Binder mutations against a DUF1643 domain-containing protein

The target is the DUF1643 domain-containing protein from Humidesulfovibrio mexicanus.

Target sequence: MLACFTPKEKAPEVHRSAIMAENDTRRYLLTRQWGYGWTVLFVGLNPSTANATHDDPTLRRLIGLARSWEGYGRLLVCNLFSLVSPDPKALLVHPDPVGPLNDFTIHTAVRESELVVAGWGAFRAARERAVQVLESGLLGSNVRCLGQNADGSPKHPLYLPRGVKPVPLEGV

Starting binder sequence: NEEEKKKLRFKAFPLLQQAIIMAKIARYAASDDDEEGAKYLFNAVKDLKKRLKNADKSDDFKKIIKELEEIMKEIKKRFLN

Folding the sequences together gives this model.
């Protein structure tokens, strides 16, 4: 059953959680749910400070965007890399920034979602991982984004207009 | 009463959906010989199931609980005796 909410009536949050591993140095999945509607999966670069109980600025923007899209009641968040770090330079020195369960978690989340949105930004050193993920078909055949940077990478959601809507991710 | 049951279903259903995702990931971890990851996720799912037990007796909840139990049995059989 789909729940339909008007822009002026926001349903209260009904669930929040995160799947953390290795002494919270990895976050495989973050969930926020406010209804029974459709599910959107967002795929970013890597986790920063958001966890089961805390929302960081990027997550707050994503929740606001997802709630503005008619028919959606759940946000799932995965990343190209599971390694928790506020500084993405840590991805360059870590021996396994992806993590052993990351690809399967993404696979599972995609199958639970009606919409998949990429938004890992223009972090240059992550290009090989992004290409690997896209070419393997891990995100499915209908990946969306919130706009693309000059280099073709999907835009990071922070500072995007509140009314932005998902569009096809092209050229990959 | 029916109003109280409705409130419990609304709170319980998202937790059950999350438990299914966690159980599927734990099953994969077990099949990839990630015993530590499988144990962690199995215990988290077990706690969620306990919180949800008898929260809602509708057929929809019963089907989801059965699916969760089958996944948990599979993980237990492989790594957790």
């Amino acid at each position: 059953m789909l729940a339909c909410f008007t822009p002026k009536e926001k349903a209260p949050e009904v669930h929040r959680s995160a799947i953390m591993a290795e002494n919270d140095t990895r976050r495989y999945l973050l969930t926020r749910q406010w209804g029974y509607g459709w599910t959107v999966l967002f795929v970013g670069l890597n986790p920063s400070t958001a966890n089961a109980t805390h929302d960081d600025p990027t997550l707050r923007r994503l929740i606001g965007l997802a709630r503005s899209w008619e028919g959606y009641g759940r946000l799932l968040v995965c990343n190209l890399f599971s390694l928790v770090s506020p500084d993405p330079k840590a991805l360059l020195v870590h021996p396994d920034p992806v993590g052993p369960l990351n690809d399967f978690t993404i696979h599972t989340a995609v199958r639970e979602s009606e919409l998949v949105v990429a938004g890992w930004g223009a972090f240059r050193a992550a290009r090989e991982r992004a290409v690997q993920v896209l070419e393997s078909g891990l995100l499915g055949s209908n990946v969306r984004c919130l706009g693309q940077n000059a280099d073709g990478s999907p835009k990071h959601p922070l500072y995007l207009p509140r009314g932005v809507k998902p569009v096809p991710l092209e050229g990959v | 009463n029916e109003e109280e049951k409705k409130k419990l279903r609304f709170k319980a259903f998202p937790l059950l959906q999350q438990a299914i995702i966690m159980a599927k990931i734990a099953r994969y971890a077990a099949s990839d010989d990630d015993e530590e990851g499988a144990k962690y996720l199995f215990n988290a799912v077990k706690d969620l199931k306990k919180r949800l037990k008898n929260a809602d007796k509708s057929d929809d909840f019963k089907k989801i609980i059965k699916e969760l139990e089958e996944i948990m049995k599979e993980i237990k059989k492989r790594f957790l005796n």

All structures and binding effects here are computed rather than measured, and may be mistaken.

Gln18→Leu/Ile21→Lys greatly weakens predicted binding relative to the starting binder, our baseline. Binder Gln18 had hydrogen-bonded to target Ser17 and Thr31, and Ile21 had rested against target Leu76 and Glu112. The variant cannot be placed reliably, but removing a hydrogen-bonding group while putting a charge beside a leucine is a plausible cause.

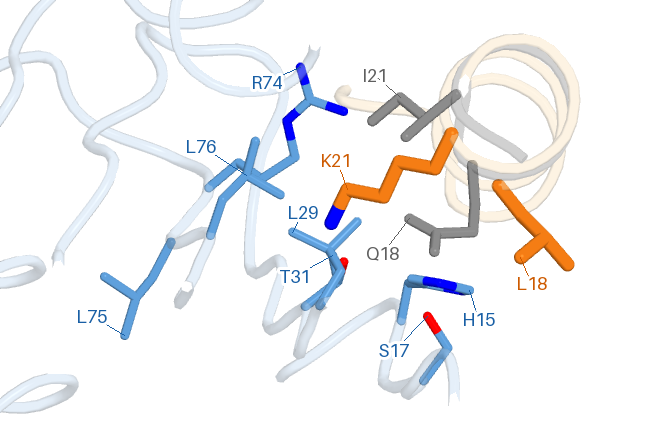
Gln18→Leu/Ile21→Lys laid onto the baseline pose near target Ser17, Thr31 and Leu76, with old side chains gray, new ones orange and target residues blue. In every panel, a dashed line is a polar contact in that particular model; the text counts only contacts that most of the models share.

Our calculations indicate that Lys6→Glu/Gln18→Asp/Asp59→Glu strongly favors complex formation. Binder Asp18 hydrogen-bonds to target His15 and Ser17, giving up Thr31, and binder Tyr40 gains contact with target Met20 and Ala21. Positions 6 and 59 have no lasting contact before or after, so the short carboxylate accepting hydrogen bonds is the likeliest explanation, though it is not tested alone. All three mutations enter the baseline.

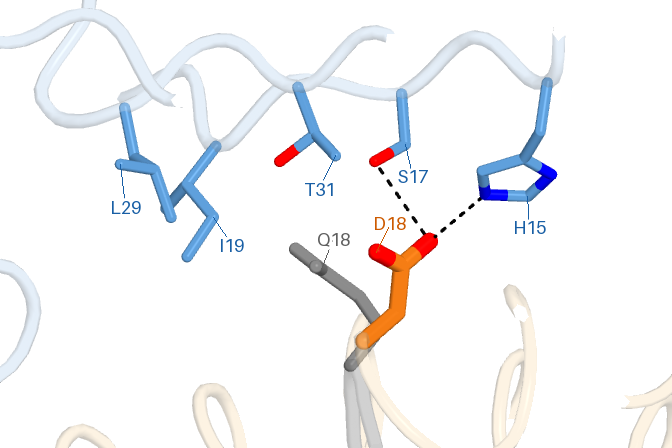
Gln18→Asp beside target His15, Ser17 and Thr31.

With Glu6→Asp/Phe13→Met/Tyr28→Trp in place, the binder is predicted to underperform the baseline. Asp6 only grazes target Tyr36, and Met13 leaves that ring for target Leu2. Trp28 keeps target Phe104 but loses Leu101. Weaker packing at both ends of the binder's first helix may account for the drop, and the baseline stands.

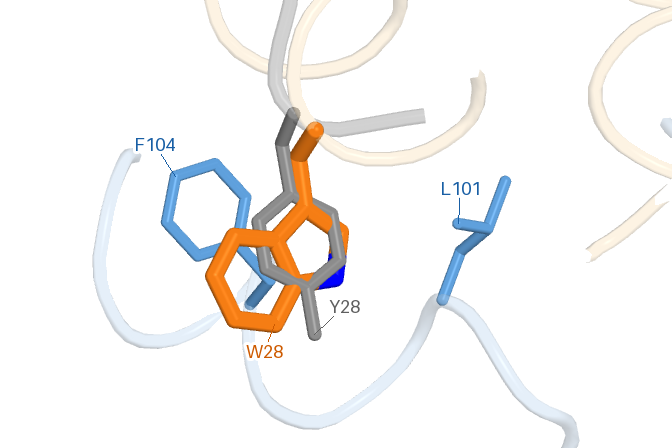
Tyr28→Trp beside target Leu101 and Phe104.

The Glu6→Tyr/Gln17→Tyr/Tyr28→Phe change hurts modelled binding badly and is set aside. Binder Tyr6 finds target Glu9, and Phe28 retains Leu101 and Phe104. Tyr17 still lies against target Arg74 but lacks the hydrogen bond that glutamine made to Gln33. That loss alone hardly explains so large a fall; the ring may simply be too bulky here.

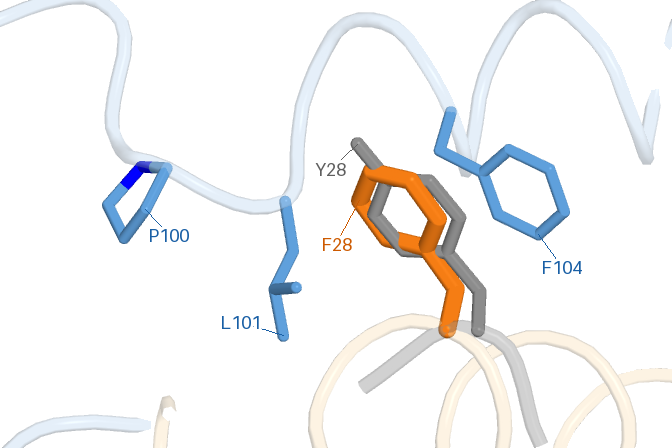
Tyr28→Phe near target Pro100, Leu101 and Phe104.

Next the binder is modified through Phe13→Tyr/Gln17→Arg/Ile25→Leu, and its predicted affinity falls. Contacts actually grow locally: Tyr13 adds target Gln33, Leu25 adds Phe104, and Arg17 hydrogen-bonds to Thr39 as well as Gln33. However, Arg17 brings a positive charge close to target Arg74, and binder Tyr40 loses Met20 and Ala21. These costs may outweigh the gains, and the variant is dropped.

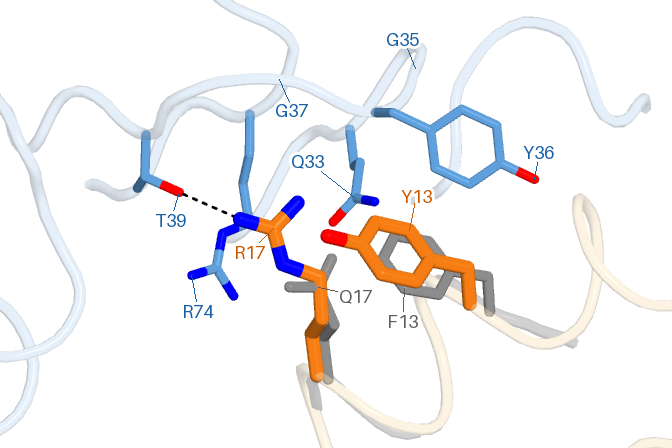
Gln17→Arg and Phe13→Tyr near target Gln33, Tyr36, Thr39 and Arg74.

Arg9→Met/Phe10→Arg/Ile21→Met sharply weakens computed binding. Position 9 still only brushes target Tyr36, while Arg10 keeps contact with it and adds a backbone hydrogen bond. Met21 moves away from target Leu29 and Leu76 toward Thr108 and Ala109. I suspect the branched isoleucine fills the space by those leucines better than a flexible methionine, although losing the Phe10 ring may also matter. The baseline is unchanged.

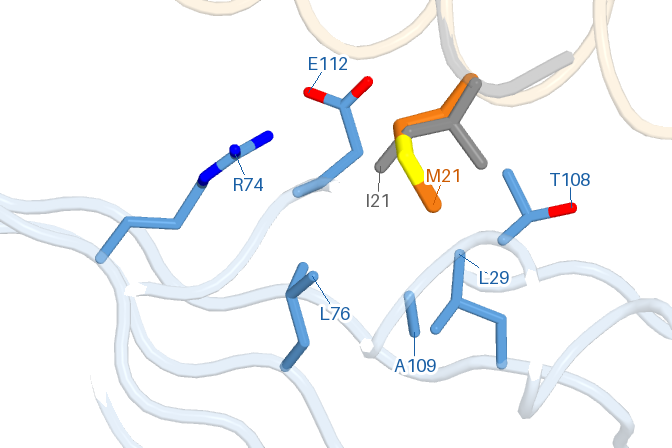
Ile21→Met among target Leu29, Leu76, Thr108 and Glu112.

The calculations indicate that Leu15→Trp/Ile20→Leu/Lys24→Gly strongly disfavors the complex, so it goes no further. No dependable pose emerges. Binder Leu15 and Ile20 had been marginal contacts, whereas Lys24 had lain along target Thr108 and formed a salt bridge with Glu112. Glycine can do neither and tends to destabilize helices, making it the natural suspect.

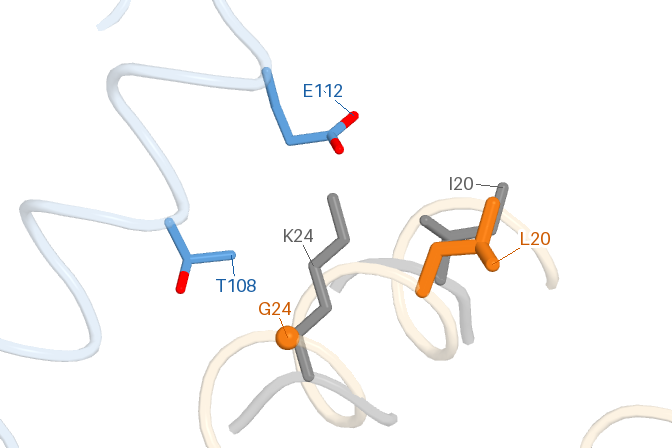
Lys24→Gly and Ile20→Leu near target Thr108 and Glu112.

Carrying Gln17→Asn/Ile25→Val/Ile64→Gln, the binder outperforms the baseline in the prediction. Where isoleucine met target Thr105, Val25 meets Phe104, Thr105 and Thr108. Binder Tyr28 exchanges target Leu101 for His107, with a hydrogen bond, and Ala29 reaches Phe104. Asn17 only skims target Gln33 and Arg74, and position 64 stays off the interface. The smaller side chains perhaps let the binder's helix settle better against the target's. All three are carried forward.

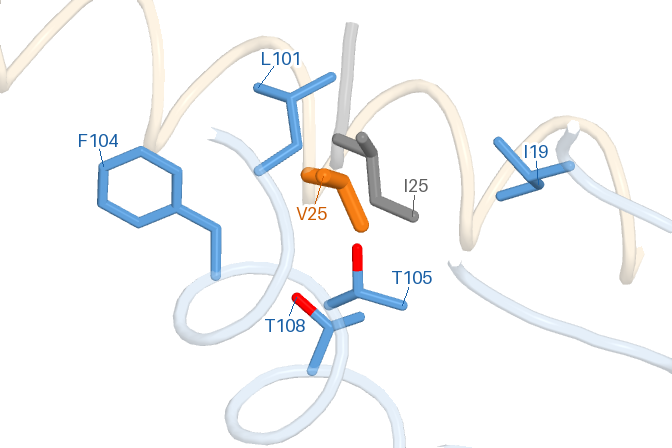
Ile25→Val beside target Phe104, Thr105 and Thr108.

The Pro14→Lys/Ile21→Val change is predicted to hurt binding severely and is not kept. Binder Lys14 touches target His15 and Gln33 as proline did. Val21 retains Glu112 but no longer reaches Leu29 or Leu76. Isoleucine is just one carbon larger, yet that reach may be what secures this hydrophobic patch.

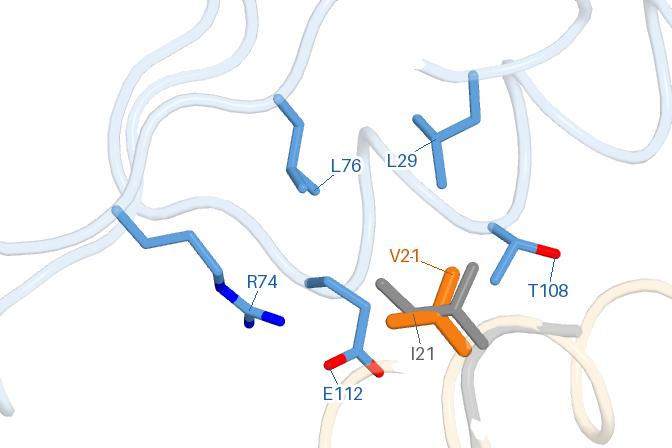
Ile21→Val near target Leu29, Leu76 and Glu112.

When the binder is altered through Met22→Tyr/Tyr28→Phe/Leu41→Val, its expected affinity falls steeply. Tyr22 keeps target Ile19 and adds hydrogen bonds to Ser17 and the Ala18 backbone, but Phe28 loses target His107 and Val41 loses Leu101. The pose shifts, taking binder Val25 and Ala29 off target Phe104. The new polar contacts seem a poor exchange for that packing, and the baseline holds.

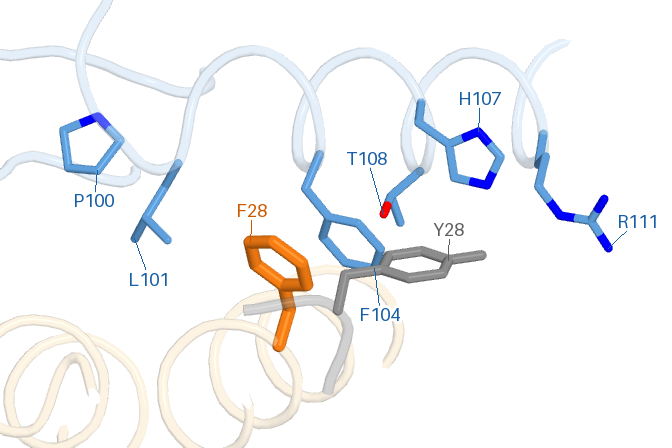
Tyr28→Phe near target Phe104 and His107.

Pro14→Ala/Gly37→Lys/Asp60→Glu leaves predicted binding essentially unchanged. Binder Ala14 keeps target His15 and releases Gln33, which now hydrogen-bonds to binder Asn17. Lys37 rests on target Pro100 and Leu101, where glycine made little contact, and position 60 remains uninvolved. Meanwhile binder Phe10 loses target Pro12, and Tyr40 loses Ala21. Gains and losses appear to cancel, and nothing is carried forward.

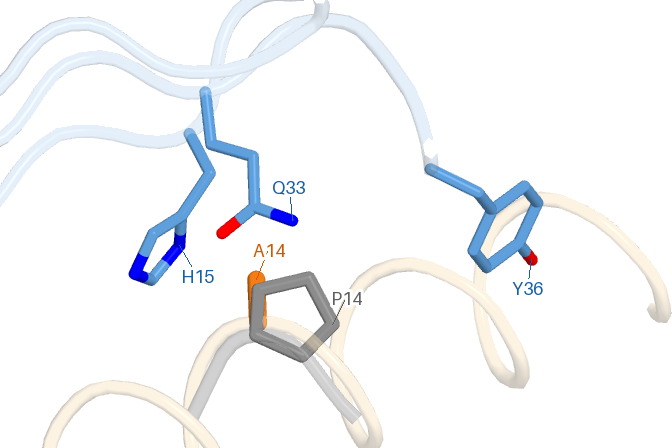
Pro14→Ala near target His15, Gln33 and Tyr36.

By our calculations, Phe10→Trp/Tyr28→Met/Tyr40→Lys is roughly neutral toward complex formation. Binder Phe10 had nestled against target Pro12, Trp34, Gly35 and Tyr36; tryptophan keeps these, adds Ala11 and Gln33, and hydrogen-bonds to the Glu13 backbone. Met28 covers target Phe104 and His107 without tyrosine's hydrogen bond, while Lys40 gives up Met20 and Ala21. Either the larger ring compensates or those tyrosine contacts are dispensable. The baseline stays.

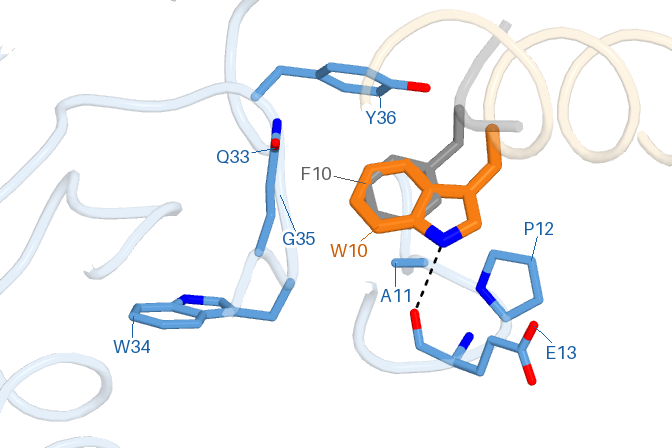
Phe10→Trp among target Pro12, Glu13, Trp34 and Tyr36.

With Phe10→Leu/Lys24→Ala/Leu41→Phe, the modelled binder falls far short of the baseline. Leu10 holds only target Tyr36, and Ala24 cannot form the salt bridge to Glu112. Phe41 adds target Ile19 to Leu101, but the pose moves and binder Val25 loses Phe104, Thr105 and Thr108. With several anchors disturbed, no single mutation can be blamed, and none is kept.

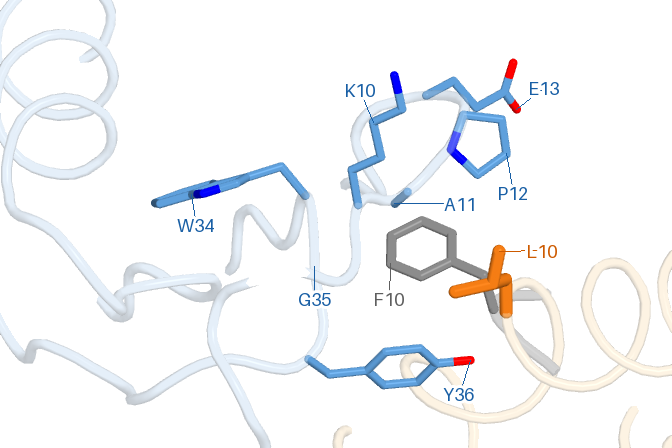
Phe10→Leu near target Pro12, Trp34, Gly35 and Tyr36.

The Asp18→Lys/Ala29→Val/Asp34→Ala change greatly hurts predicted binding and is discarded. Without a trustworthy pose, we can only reason from the old contacts. Lysine reverses the charge at position 18 and cannot accept hydrogen bonds from target His15 and Ser17. Valine may crowd target Phe104, where binder Ala29 sat, while Asp34 had scarcely met the target.

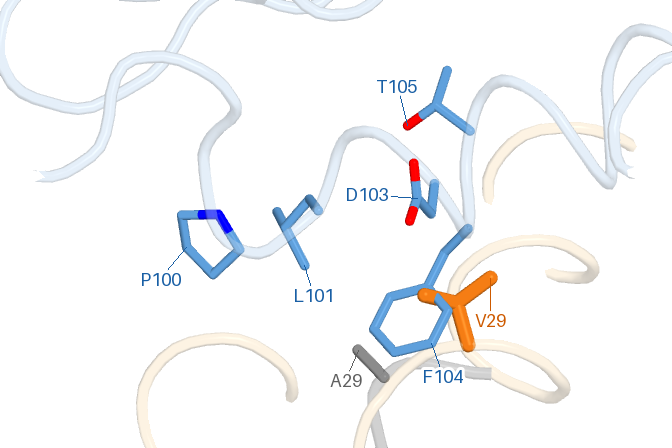
Ala29→Val laid onto the baseline pose near target Leu101, Phe104 and Thr105.

Modified through Asp32→Val/Leu41→Trp, the binder sees its computed affinity fall a long way. Val32 touches target Phe104 as aspartate did, and Trp41 extends beyond Leu101 to the target's Ile19 and Tyr28. Yet binder Lys24 loses target Thr108, and the binder's own Tyr28 loses its hydrogen bond to His107. The large ring may lever the first helix out of place. The baseline remains.

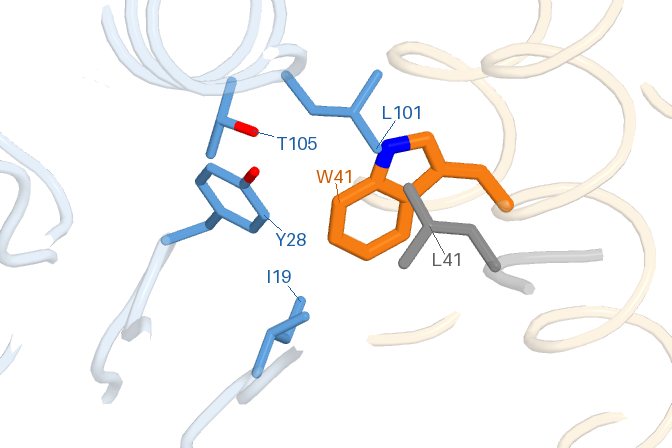
Leu41→Trp among target Ile19, Tyr28, Leu101 and Thr105.

Pro14→Ala/Lys49→Val strengthens predicted binding, and both mutations join the baseline. Binder Ala14 again keeps target His15 and releases Gln33. Binder Glu6 and Arg9 gain hydrogen bonds to target Tyr36, though Lys7 approaches the like-charged target Lys10. Removing a proline may make the helix more regular, but the earlier Ala14 variant was neutral and position 49 has no stable target contact, so the source of the gain is uncertain.

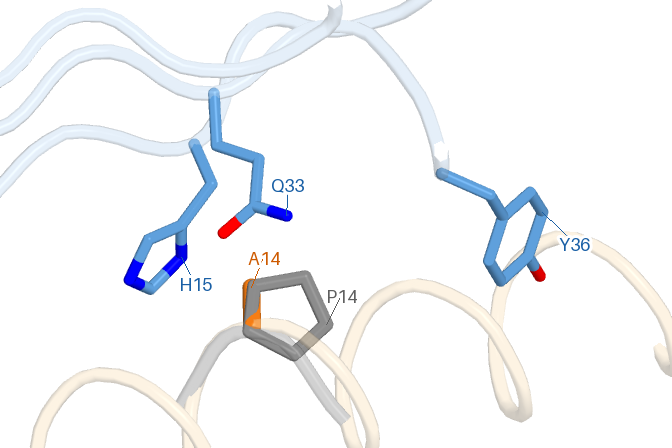
Pro14→Ala beside target His15, Gln33 and Tyr36.

Our calculations indicate that Glu6→Gln/Arg9→Tyr/Leu15→Gly disfavors complex formation, and it is not adopted. Both side-chain hydrogen bonds to target Tyr36 disappear: Gln6 hardly reaches it, and Tyr9 merely leans on it. Position 15 remains a faint contact with target His15, though glycine may loosen the helix. Binder Val25 also slips from target Phe104 and Thr108 toward Leu101, which may add to the cost.

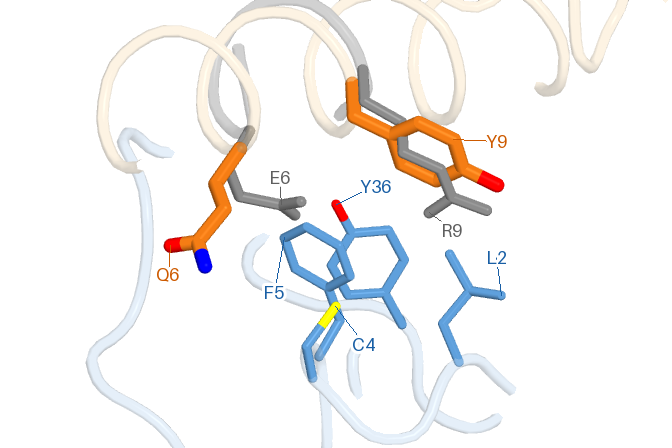
Arg9→Tyr and Glu6→Gln near target Leu2, Phe5 and Tyr36.

With Leu15→Ala/Ile21→Gln/Lys24→Trp in place, the binder is predicted to underperform the baseline by a wide margin. Ala15 changes little at the interface. Gln21 keeps target Leu29 and Glu112 but loses Leu76 and Thr108, and Trp24 keeps Thr108 without the salt bridge to Glu112. Binder Val25 again slides toward target Leu101. A polar group on the leucine patch and a missing charge pair probably both contribute, and the variant is dropped.

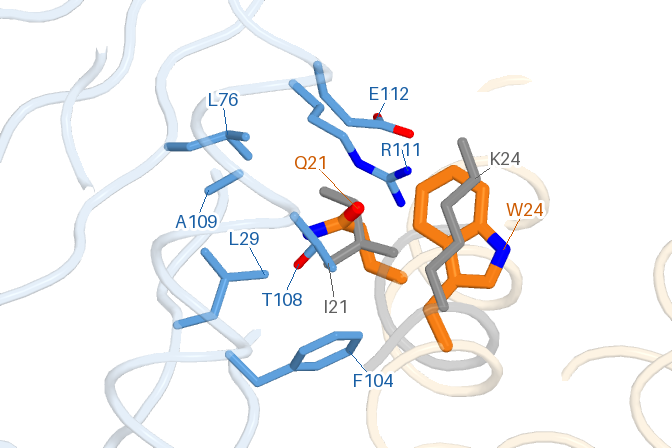
Ile21→Gln and Lys24→Trp near target Leu29, Leu76, Thr108 and Glu112.

The best design overall is therefore the baseline reached with Pro14→Ala/Lys49→Val, which also carries Glu6, Asn17, Asp18, Val25, Glu59 and Gln64. It has a confidently modelled interface and is predicted to bind far better than the starting binder.

Final binder sequence: NEEEKEKLRFKAFALLNDAIIMAKVARYAASDDDEEGAKYLFNAVKDLVKRLKNADKSEDFKKQIKELEEIMKEIKKRFLN

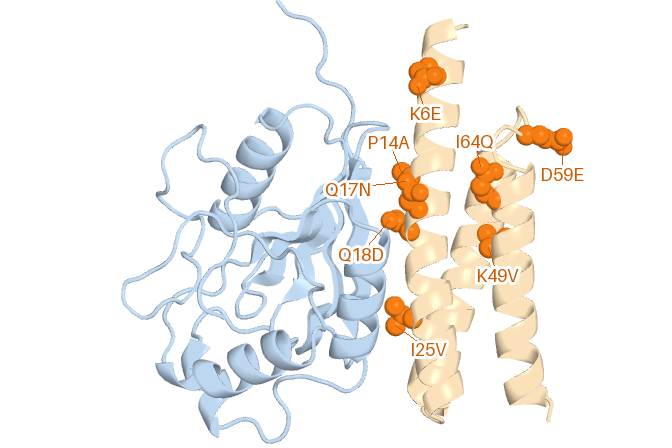
The final complex, with the target pale blue, the binder pale orange and side chains that differ from the start as orange spheres.

The predictions favor a binder whose first helix spans the target from the Tyr36 loop, across the strands, to the helix bearing Phe104 and Glu112. At its center they favor binder Ile21 against target Leu29 and Leu76, Lys24 paired with target Glu112, and Asp18 hydrogen-bonded to target His15 and Ser17. Every variant replacing Ile21 or Lys24 fares much worse, as do those with leucine or lysine at 18, though always in company with other mutations.

At one end, the models prefer an aromatic residue at binder position 10, with Phe13 and the hydrogen-bonding Glu6 and Arg9 around target Tyr36. At the other, they prefer small side chains, Val25 and Ala29, against target Phe104, with Tyr28 spanning Phe104 and His107; methionine at 28 appears tolerable. Binder Met22 covers target Ile19, and the mid-sized Leu41 on the second helix meets target Leu101. The predictions argue against bulk or positive charge at binder position 17 beside target Arg74, glycine within the binding helix, and larger side chains that gain local contacts while displacing the rest of the interface.